# Side-chain variation in a minibinder against a DUF3997 protein

An arginine lying beside a run of three glycines marks one end of the binding site on this target, a DUF3997 domain-containing protein from Flavobacteriaceae. From there the site spreads across several β-strands. The 63-residue minibinder meets it with two helices and a connecting loop, which pairs with one strand through backbone hydrogen bonds.

Target sequence: MKLTLLFSCMLALFFLGCKSQQYTFDELPDKQLVFGNGGGMTGAINTYVLIENGQLFRTSSLTKEVVELDAITKKEVKAIFLKLEELSISKLDFNHPGNRYYFLEEVSLDKKHRIVWGAEDHKISKEYSDFYKQLKKLIEL

Starting binder sequence: ESAMQRMLRALEKDVTFEIEQMEESLSGKQKPVILTPNPELDENVREMIPIFEEMRAIIRALL

Computed backbone of the complex, before any changes:
Amino acid sequence: MKLTLLFSCMLALFFLGCKSQQYTFDELPDKQLVFGNGGGMTGAINTYVLIENGQLFRTSSLTKEVVELDAITKKEVKAIFLKLEELSISKLDFNHPGNRYYFLEEVSLDKKHRIVWGAEDHKISKEYSDFYKQLKKLIEL
Amino acid sequence: ESAMQRMLRALEKDVTFEIEQMEESLSGKQKPVILTPNPELDENVREMIPIFEEMRAIIRALL
Repeated sequence: MKLTLLFSCMLALFFLGCKSQQYTFDELPDKQLVFGNGGGMTGAINTYVLIENGQLFRTSSLTKEVVELDAITKKEVKAIFLKLEELSISKLDFNHPGNRYYFLEEVSLDKKHRIVWGAEDHKISKEYSDFYKQLKKLIEL
Repeated sequence: ESAMQRMLRALEKDVTFEIEQMEESLSGKQKPVILTPNPELDENVREMIPIFEEMRAIIRALL
């Protein structure tokens, strides 16, 4: 067996091993972006869970259903998680819900950090609410 | 703007948010997989939407 052929096969297997794993909702990976909205007359909550491989889930308090939505492209999800890192949500303590509220949550291993906004008298910096709006626009494709 | 008008505008926003939440909870079902189906609650949400839309139309007519 030629040594160069063996190295080429090992390199090819390495690249095949970079293929994204599919996760189930009951065994999600350590790294997640959780976001959503809630409140109003019913206290309804819609929660989205985005995974680094582009998988997207929604839970609804109104229907009690878990739904897997169309995956986000690898390029788009990579940009989203880079932006999440830049925002450094874990360094921000902001929890001011209104009657209607919105949230972003970073999940990493055993750590969860959530920021919550919606109160008219405690507005969050625009960079966070703009990021949330982009997420919502992206998932409504 | 009178106190009544402020109350009506606040109520219109609350009803609009509720309609949006209900529509959001039902969205995306044309293609995706429902992992934990609950057709009874689905139908309840579908029945609530037109009720809230009528309520919103009445509120808007008073504004």

All structures and binding outcomes here are computed, and none has been measured. Each trial mutates the baseline, meaning the best design so far, and is compared with it.

## 1. S25N and P37K

Binder S25, in the first helix, rests against target L62 and hydrogen-bonds through its backbone to target R58, while the loop's P37 grazes target E65. Predicted binding strength for the variant is lower than for the baseline, so neither mutation is kept. No reliable pose emerges to explain the loss or assign it to either change.

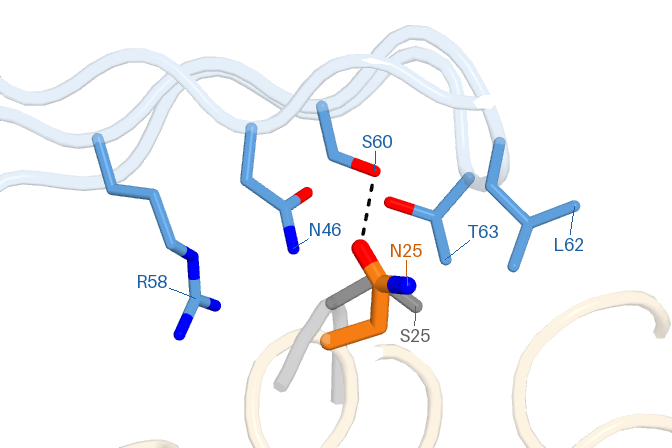
S25N near target N46, R58, S60 and L62, with the old side chain in gray, the new one in orange and target residues in blue. The close-ups each come from a single predicted structure, whose polar contacts are dashed; only those that persist from model to model count as bonds in the text.

## 2. K13W and E24Y

In the binder's first helix, K13 only brushes target R100, whereas E24 hydrogen-bonds to target N37 and Y48 and forms a salt bridge with K136. The pair is predicted to render the binder far less potent and is discarded. The variant cannot be placed with confidence, but tyrosine lacks the charge for that salt bridge, which may contribute.

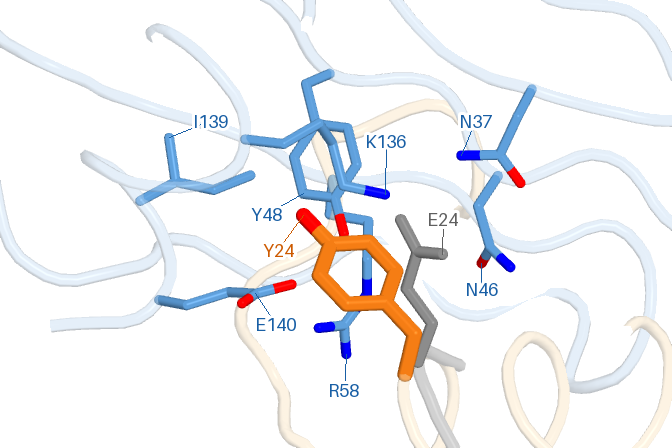
E24Y laid onto the baseline pose, near target N37, Y48 and K136.

## 3. F17K

Binder F17, also in the first helix, lies across target G38, G39, G40 and R100. Modelled engagement of the target wanes sharply, and phenylalanine stays. The new contacts are uncertain. Glycines leave backbone exposed for a flat ring to cover, and a flexible lysine probably covers it poorly while bringing positive charge near target R100.

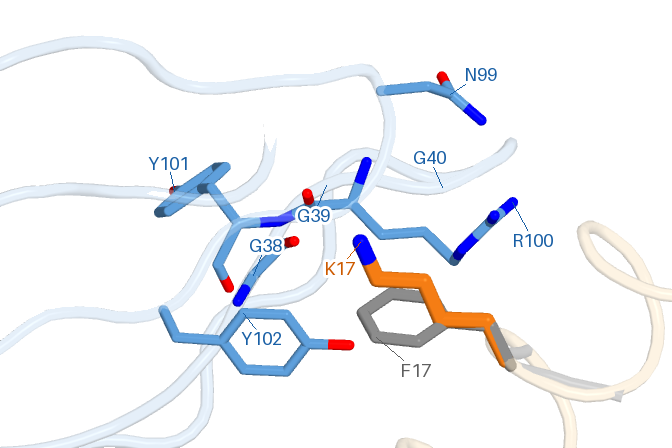
F17K laid onto the baseline pose, near target G38, G39, G40 and R100.

## 4. E24L and S25L

Binder E24 makes polar contacts with target N37, Y48 and K136, and its neighbour S25 touches target R58 and L62. With both leucines, the complex is expected to be much less stable, so the baseline stands. There is no dependable pose, though losing two polar side chains plausibly leaves hydrogen-bonding groups on the target without partners.

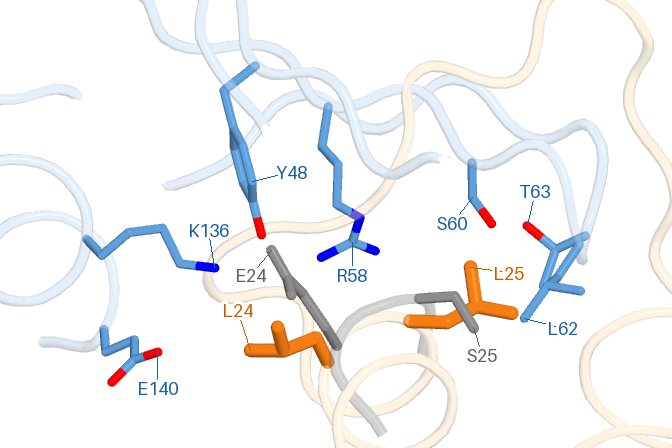
E24L and S25L laid onto the baseline pose, near target Y48, R58, L62 and K136.

## 5. F17L

Leucine replaces the binder ring that covers the target's glycines and R100. Predicted binding worsens greatly, and the mutation is dropped. The model settles on no clear arrangement. In this sequence, at least, a smaller, branched hydrophobic side chain seems an inadequate substitute for the ring.

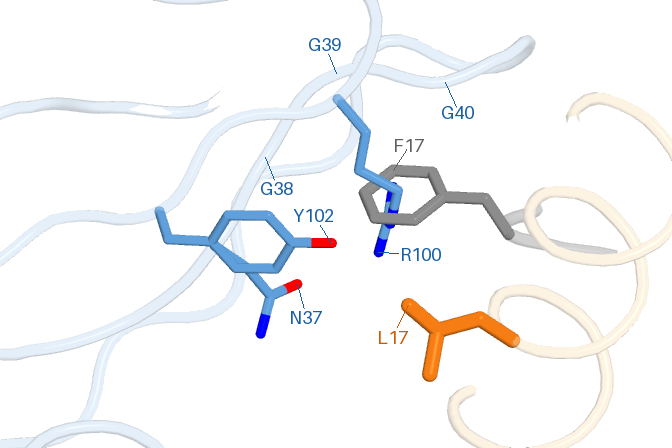
F17L beside target G38, G39, G40 and R100.

## 6. S27G and D42R

Binder S27, in the loop, hydrogen-bonds to target R58, and D42, in the second helix, sits near the similarly charged target E65. Computed binding strength is far higher than for the baseline, and both mutations are carried forward.

Binder R42 forms a salt bridge with target E65, despite lying near the positive R58. G27 retains little contact with that arginine, and binder K29 gives up its own bridge to E65. Meanwhile, binder S25 gains hydrogen bonds to target N46 and S60, and binder Q30 meets target L69. Turning repulsion into attraction is a likely explanation, but glycine may also let the loop settle, and the two effects are not separated.

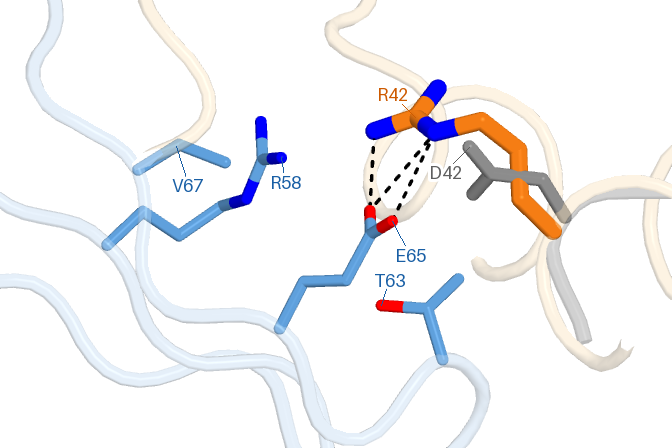
D42R beside target R58, T63, E65 and V67.

## 7. N38R

The binder's loop residue N38 hydrogen-bonds to the backbone of target T63 and contacts E65. In the prediction, arginine leaves the binder about equally potent, and it is not adopted. It keeps the contacts with target E65 and trades the T63 bond for packing against K64, apparently an even exchange.

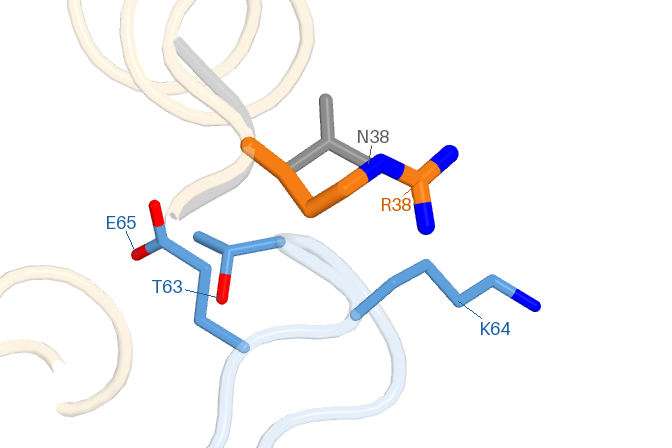
N38R beside target T63, K64 and E65.

## 8. V15R and F17L

Binder V15, in the first helix, scarcely reaches target M41, while F17 now rests on target G38, G40 and R100. Predicted engagement falls steeply, and the baseline is retained. No trustworthy pose is available. The loss resembles that with F17L alone, although a contribution from V15R cannot be excluded.

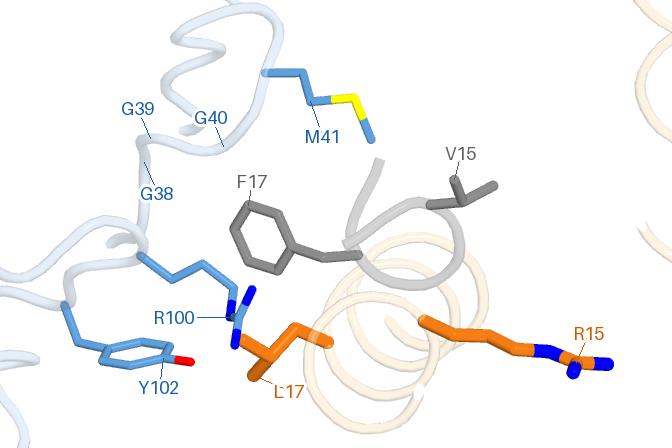
V15R and F17L laid onto the baseline pose, near target G38, G40, M41 and R100.

## 9. E24M and R42T

Each original binder residue makes a salt bridge, E24 with target K136 and R42 with target E65. If the binder acquires both mutations, the complex is predicted to be far less stable, so neither is kept. Binder M24 preserves only the backbone bond to target R58, and T42 offers target E65 a neutral hydrogen bond. Losing both charge pairs, along with the bonds to target N37 and Y48, probably accounts for the decline.

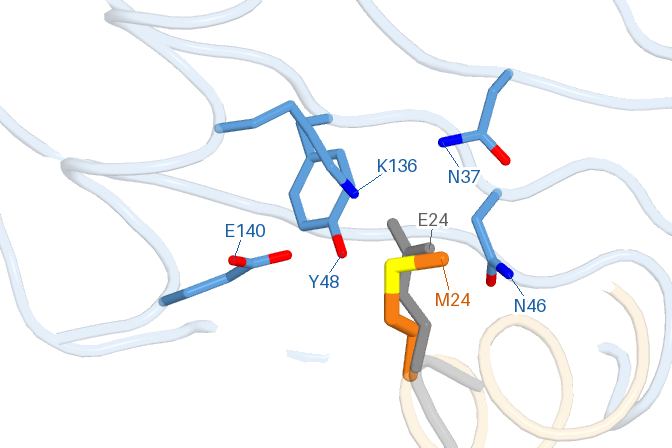
E24M beside target N37, N46, Y48 and K136.

## 10. K29P and Q30R

In the binder's loop, K29 skims target E140, and Q30 hydrogen-bonds to the target backbone at D70 and I139. Modelled binding holds, leaving the baseline unchanged. The proline packs against target E140 and L141, and the arginine bonds to the target backbone at D70, A71 and L138. These gains may be offset by hydrogen bonds lost from binder E24 and S25.

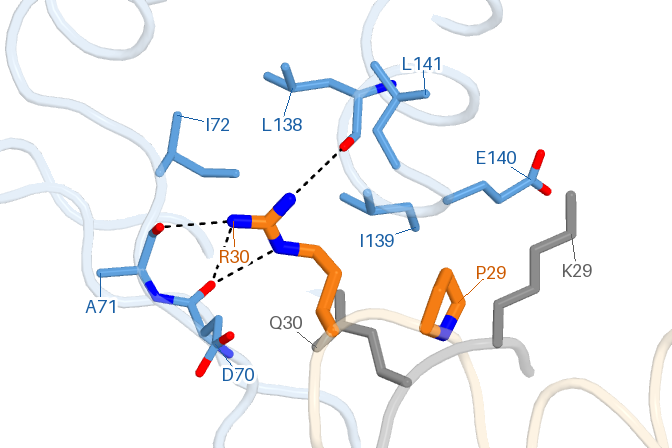
K29P and Q30R beside target D70, A71, L138, I139, E140 and L141.

## 11. F17L and L41A

Binder F17 covers target G38, G40 and R100, while L41, in the second helix, leans on target T63 and K64. Predicted binding strength seems level with the baseline, which remains in place.

Both smaller side chains lose packing, but binder D14, E18 and Q21 gain polar contacts with target R100, perhaps in compensation. The cost of F17L thus appears to depend on the surrounding sequence. The contacts do not explain why it is tolerated alongside L41A.

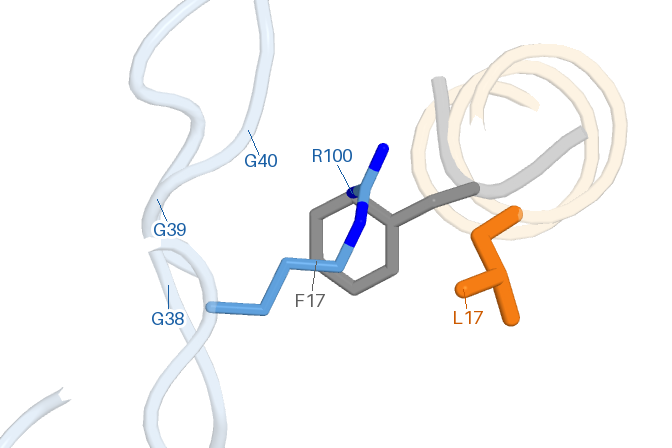
F17L near target G38, G39, G40 and R100.

## 12. E18D

Binder E18, in the first helix, lies against the target loop from G40 to T42, hydrogen-bonding to its backbone and to the T42 side chain. Aspartate is predicted to render the binder more potent, and it joins the baseline.

D18 keeps the same partners with one less methylene group. Nearby, binder Q21 gains hydrogen bonds to target N37 and N46, and binder F17 exchanges target G40 for Y102. The shorter acid may seat the helix better, with less flexibility to lose on binding.

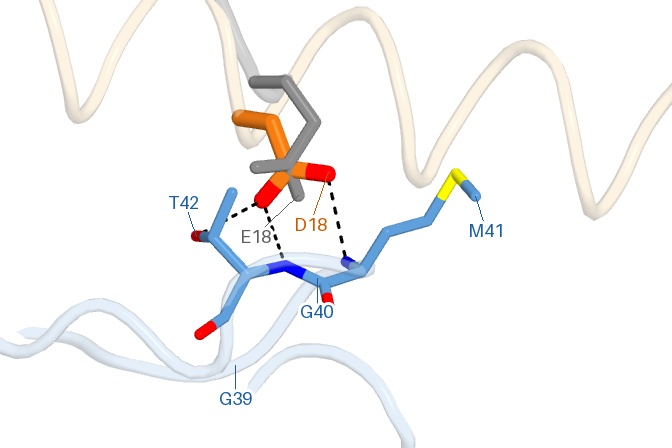
E18D beside target G39, G40, M41 and T42.

## 13. N38H

Binder N38 still touches target E65 and the backbone of T63. Computed engagement persists essentially unchanged, so asparagine stays. Histidine bonds instead to the backbone of target K64 and preserves the E65 contacts. As with arginine, the tolerance may arise because the hydrogen bond to E65 comes from the binder's main chain.

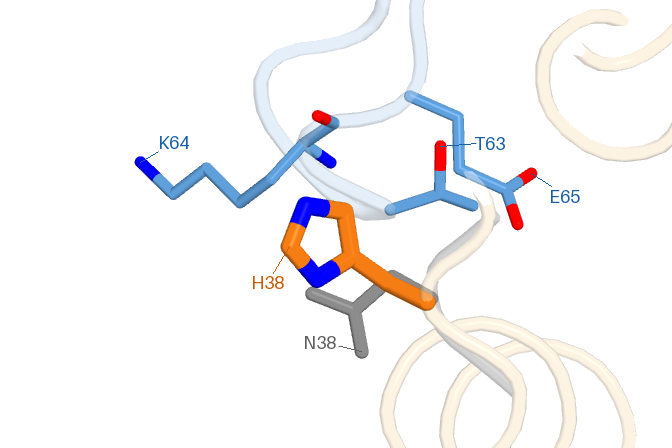
N38H beside target T63, K64 and E65.

## 14. L35K and L41V

Binder L35, in the strand-pairing part of the loop, nestles against target F57, V66 and V67, while L41 contacts target T63 and K64. The mutated complex is expected to be much less stable, and the pair is set aside. The lysine keeps its backbone pairing but loses target F57 and V67, and the valine loses target K64. A charge probably suits the hydrophobic patch poorly, though L41V may share responsibility.

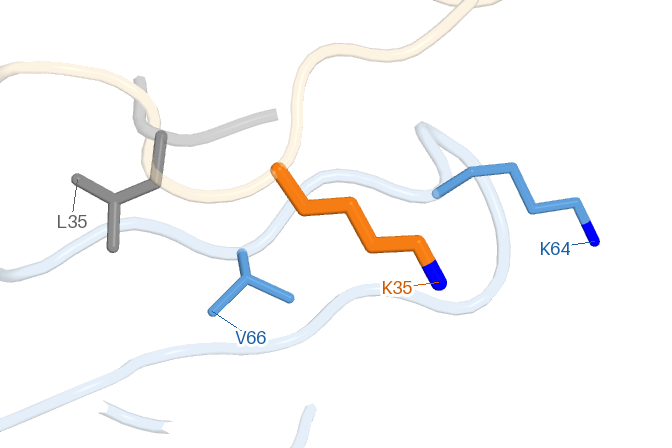
L35K near target K64 and V66, with the old binder laid onto the new pose.

## 15. D18Y and Q21H

Binder D18 hydrogen-bonds to target M41 and T42, and Q21, one helical turn along, to target N37, A44 and N46. Predicted binding worsens markedly, so both original residues remain. Tyrosine touches target T42 and L62 without the acid's hydrogen bonds, whereas histidine makes extensive contacts, including with target N37, I45 and N46. Added packing seems unable to replace the lost bonds, but neither mutation is tested alone.

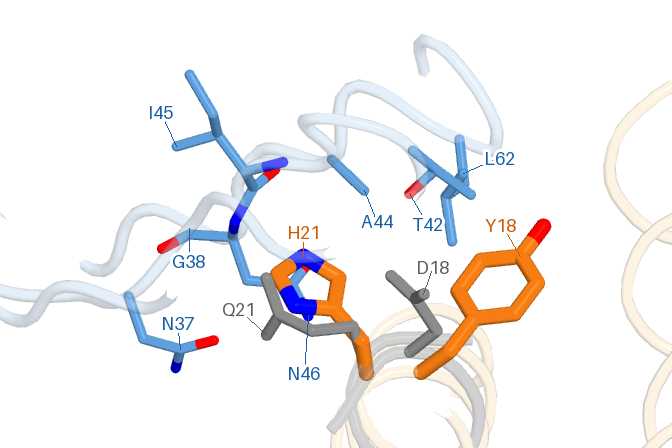
D18Y and Q21H beside target N37, T42, A44, I45, N46 and L62.

## 16. L35F

Binder L35 sits on the patch formed by target F57, V66 and V67. Modelled binding strength with phenylalanine is far lower than for the baseline, and leucine is retained. The ring keeps those partners and reaches target E68, yet binder T36 loses its backbone pairing with target V66, and binder N38 its bond to target T63. The extra bulk may push the adjoining loop out of position.

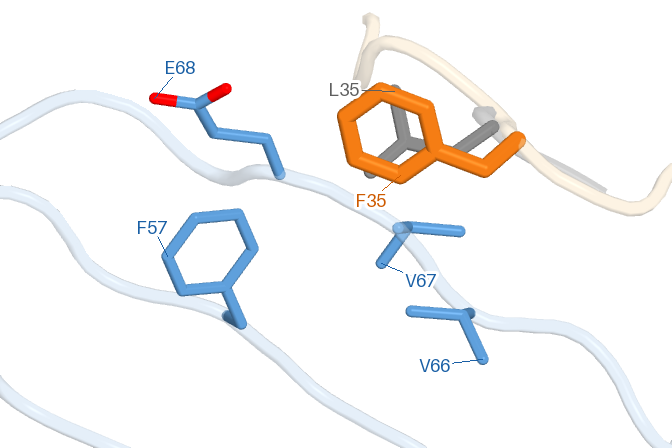
L35F beside target F57, V66, V67 and E68.

## 17. E24N and L35Y

Binder E24 engages target N46, Y48 and K136, while L35 occupies the patch around target F57. These mutations are predicted to make the binder less potent and are not carried forward.

Asparagine retains only the backbone bond to target R58. Tyrosine adds a hydrogen bond to target E68, but binder T36 and N38 lose the same contacts as with L35F. The new bond might explain why the decline is milder than with that mutation.

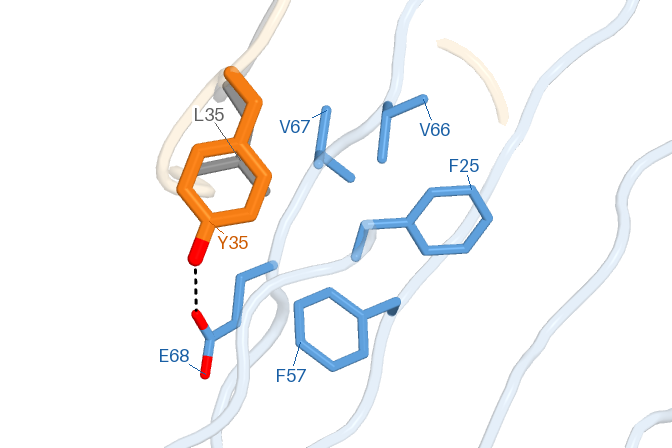
L35Y beside target F57, V66, V67 and E68.

## 18. D14F and P37T

Binder D14, in the first helix, hydrogen-bonds to target N99 and pairs with the charge of R100, while P37 has only glancing contact with target E65. Engagement weakens greatly in the model, and the baseline stands. Phenylalanine touches the same residues without either polar interaction, and threonine remains peripheral. The missing salt bridge is a plausible cause, but binder I34, T36 and N38 also lose contacts, so proline may help shape the loop.

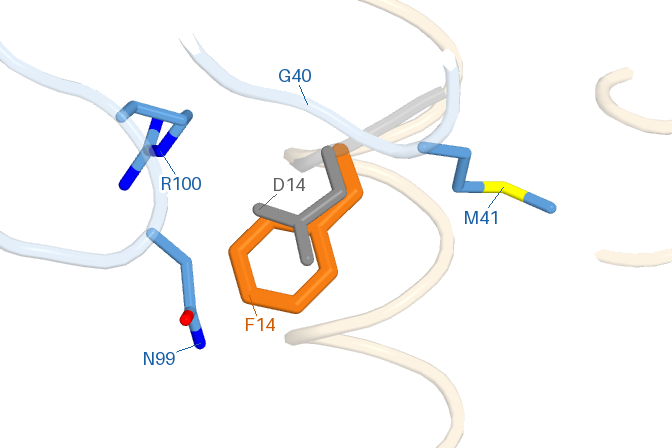
D14F beside target G40, M41, N99 and R100.

## 19. M55F

Binder M55, in the second helix, rests against target M41. With phenylalanine there, the complex is expected to be about as stable as before, and methionine is kept. The ring meets the same partner, while binder K13 loses its contact with target R100. Either hydrophobic side chain appears sufficient here.

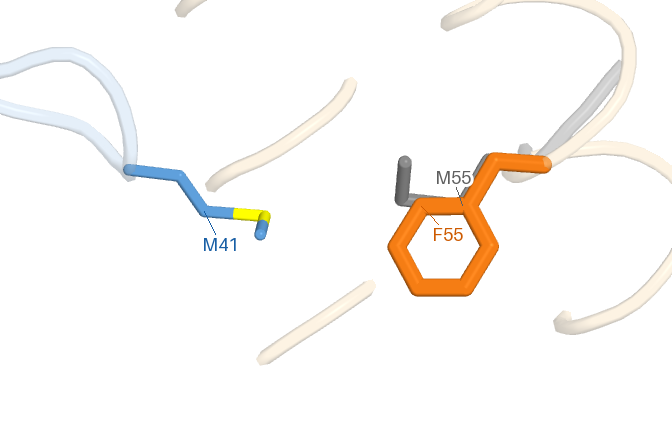
M55F beside target M41.

## The preferred design and its interface

The best design overall is the variant from trial 12, which carries E18D, S27G and D42R and is predicted to bind far better than the start.

Final binder sequence: ESAMQRMLRALEKDVTFDIEQMEESLGGKQKPVILTPNPELRENVREMIPIFEEMRAIIRALL

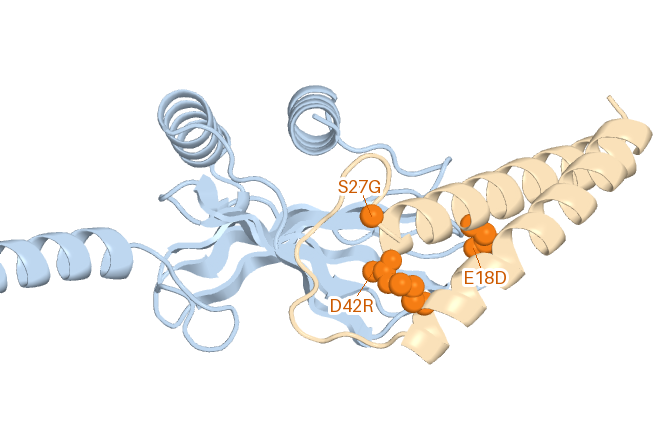
The whole final complex, with the target in pale blue, the binder in pale orange and the side chains changed by E18D, S27G and D42R as orange spheres.

Along the binder's first helix, the predictions favor acids at three positions: 14 for target N99 and R100, 18 for target M41 and T42, and 24 for target Y48 and K136. Aspartate outranks glutamate at 18. Every variant that removes one of these acids fares worse, although each also carries a second mutation. Binder Q21 and S25 supply hydrogen bonds around target N46, and phenylalanine is the most dependable choice at 17, where lysine fares badly and leucine is tolerated in only one combination.

In the binder's loop, the predictions favor intact backbone pairing with target V66 and E68, with leucine at 35 rather than a charged or aromatic residue. They also favor glycine at 27 together with arginine at 42, which places a positive charge opposite target E65. Binder positions 29, 30, 38 and 55 accept the substitutions tried without evident gain. The changes to avoid are those that set an acid against target E65, trade a matched polar group for hydrophobic bulk, or add contact at the expense of the paired backbone.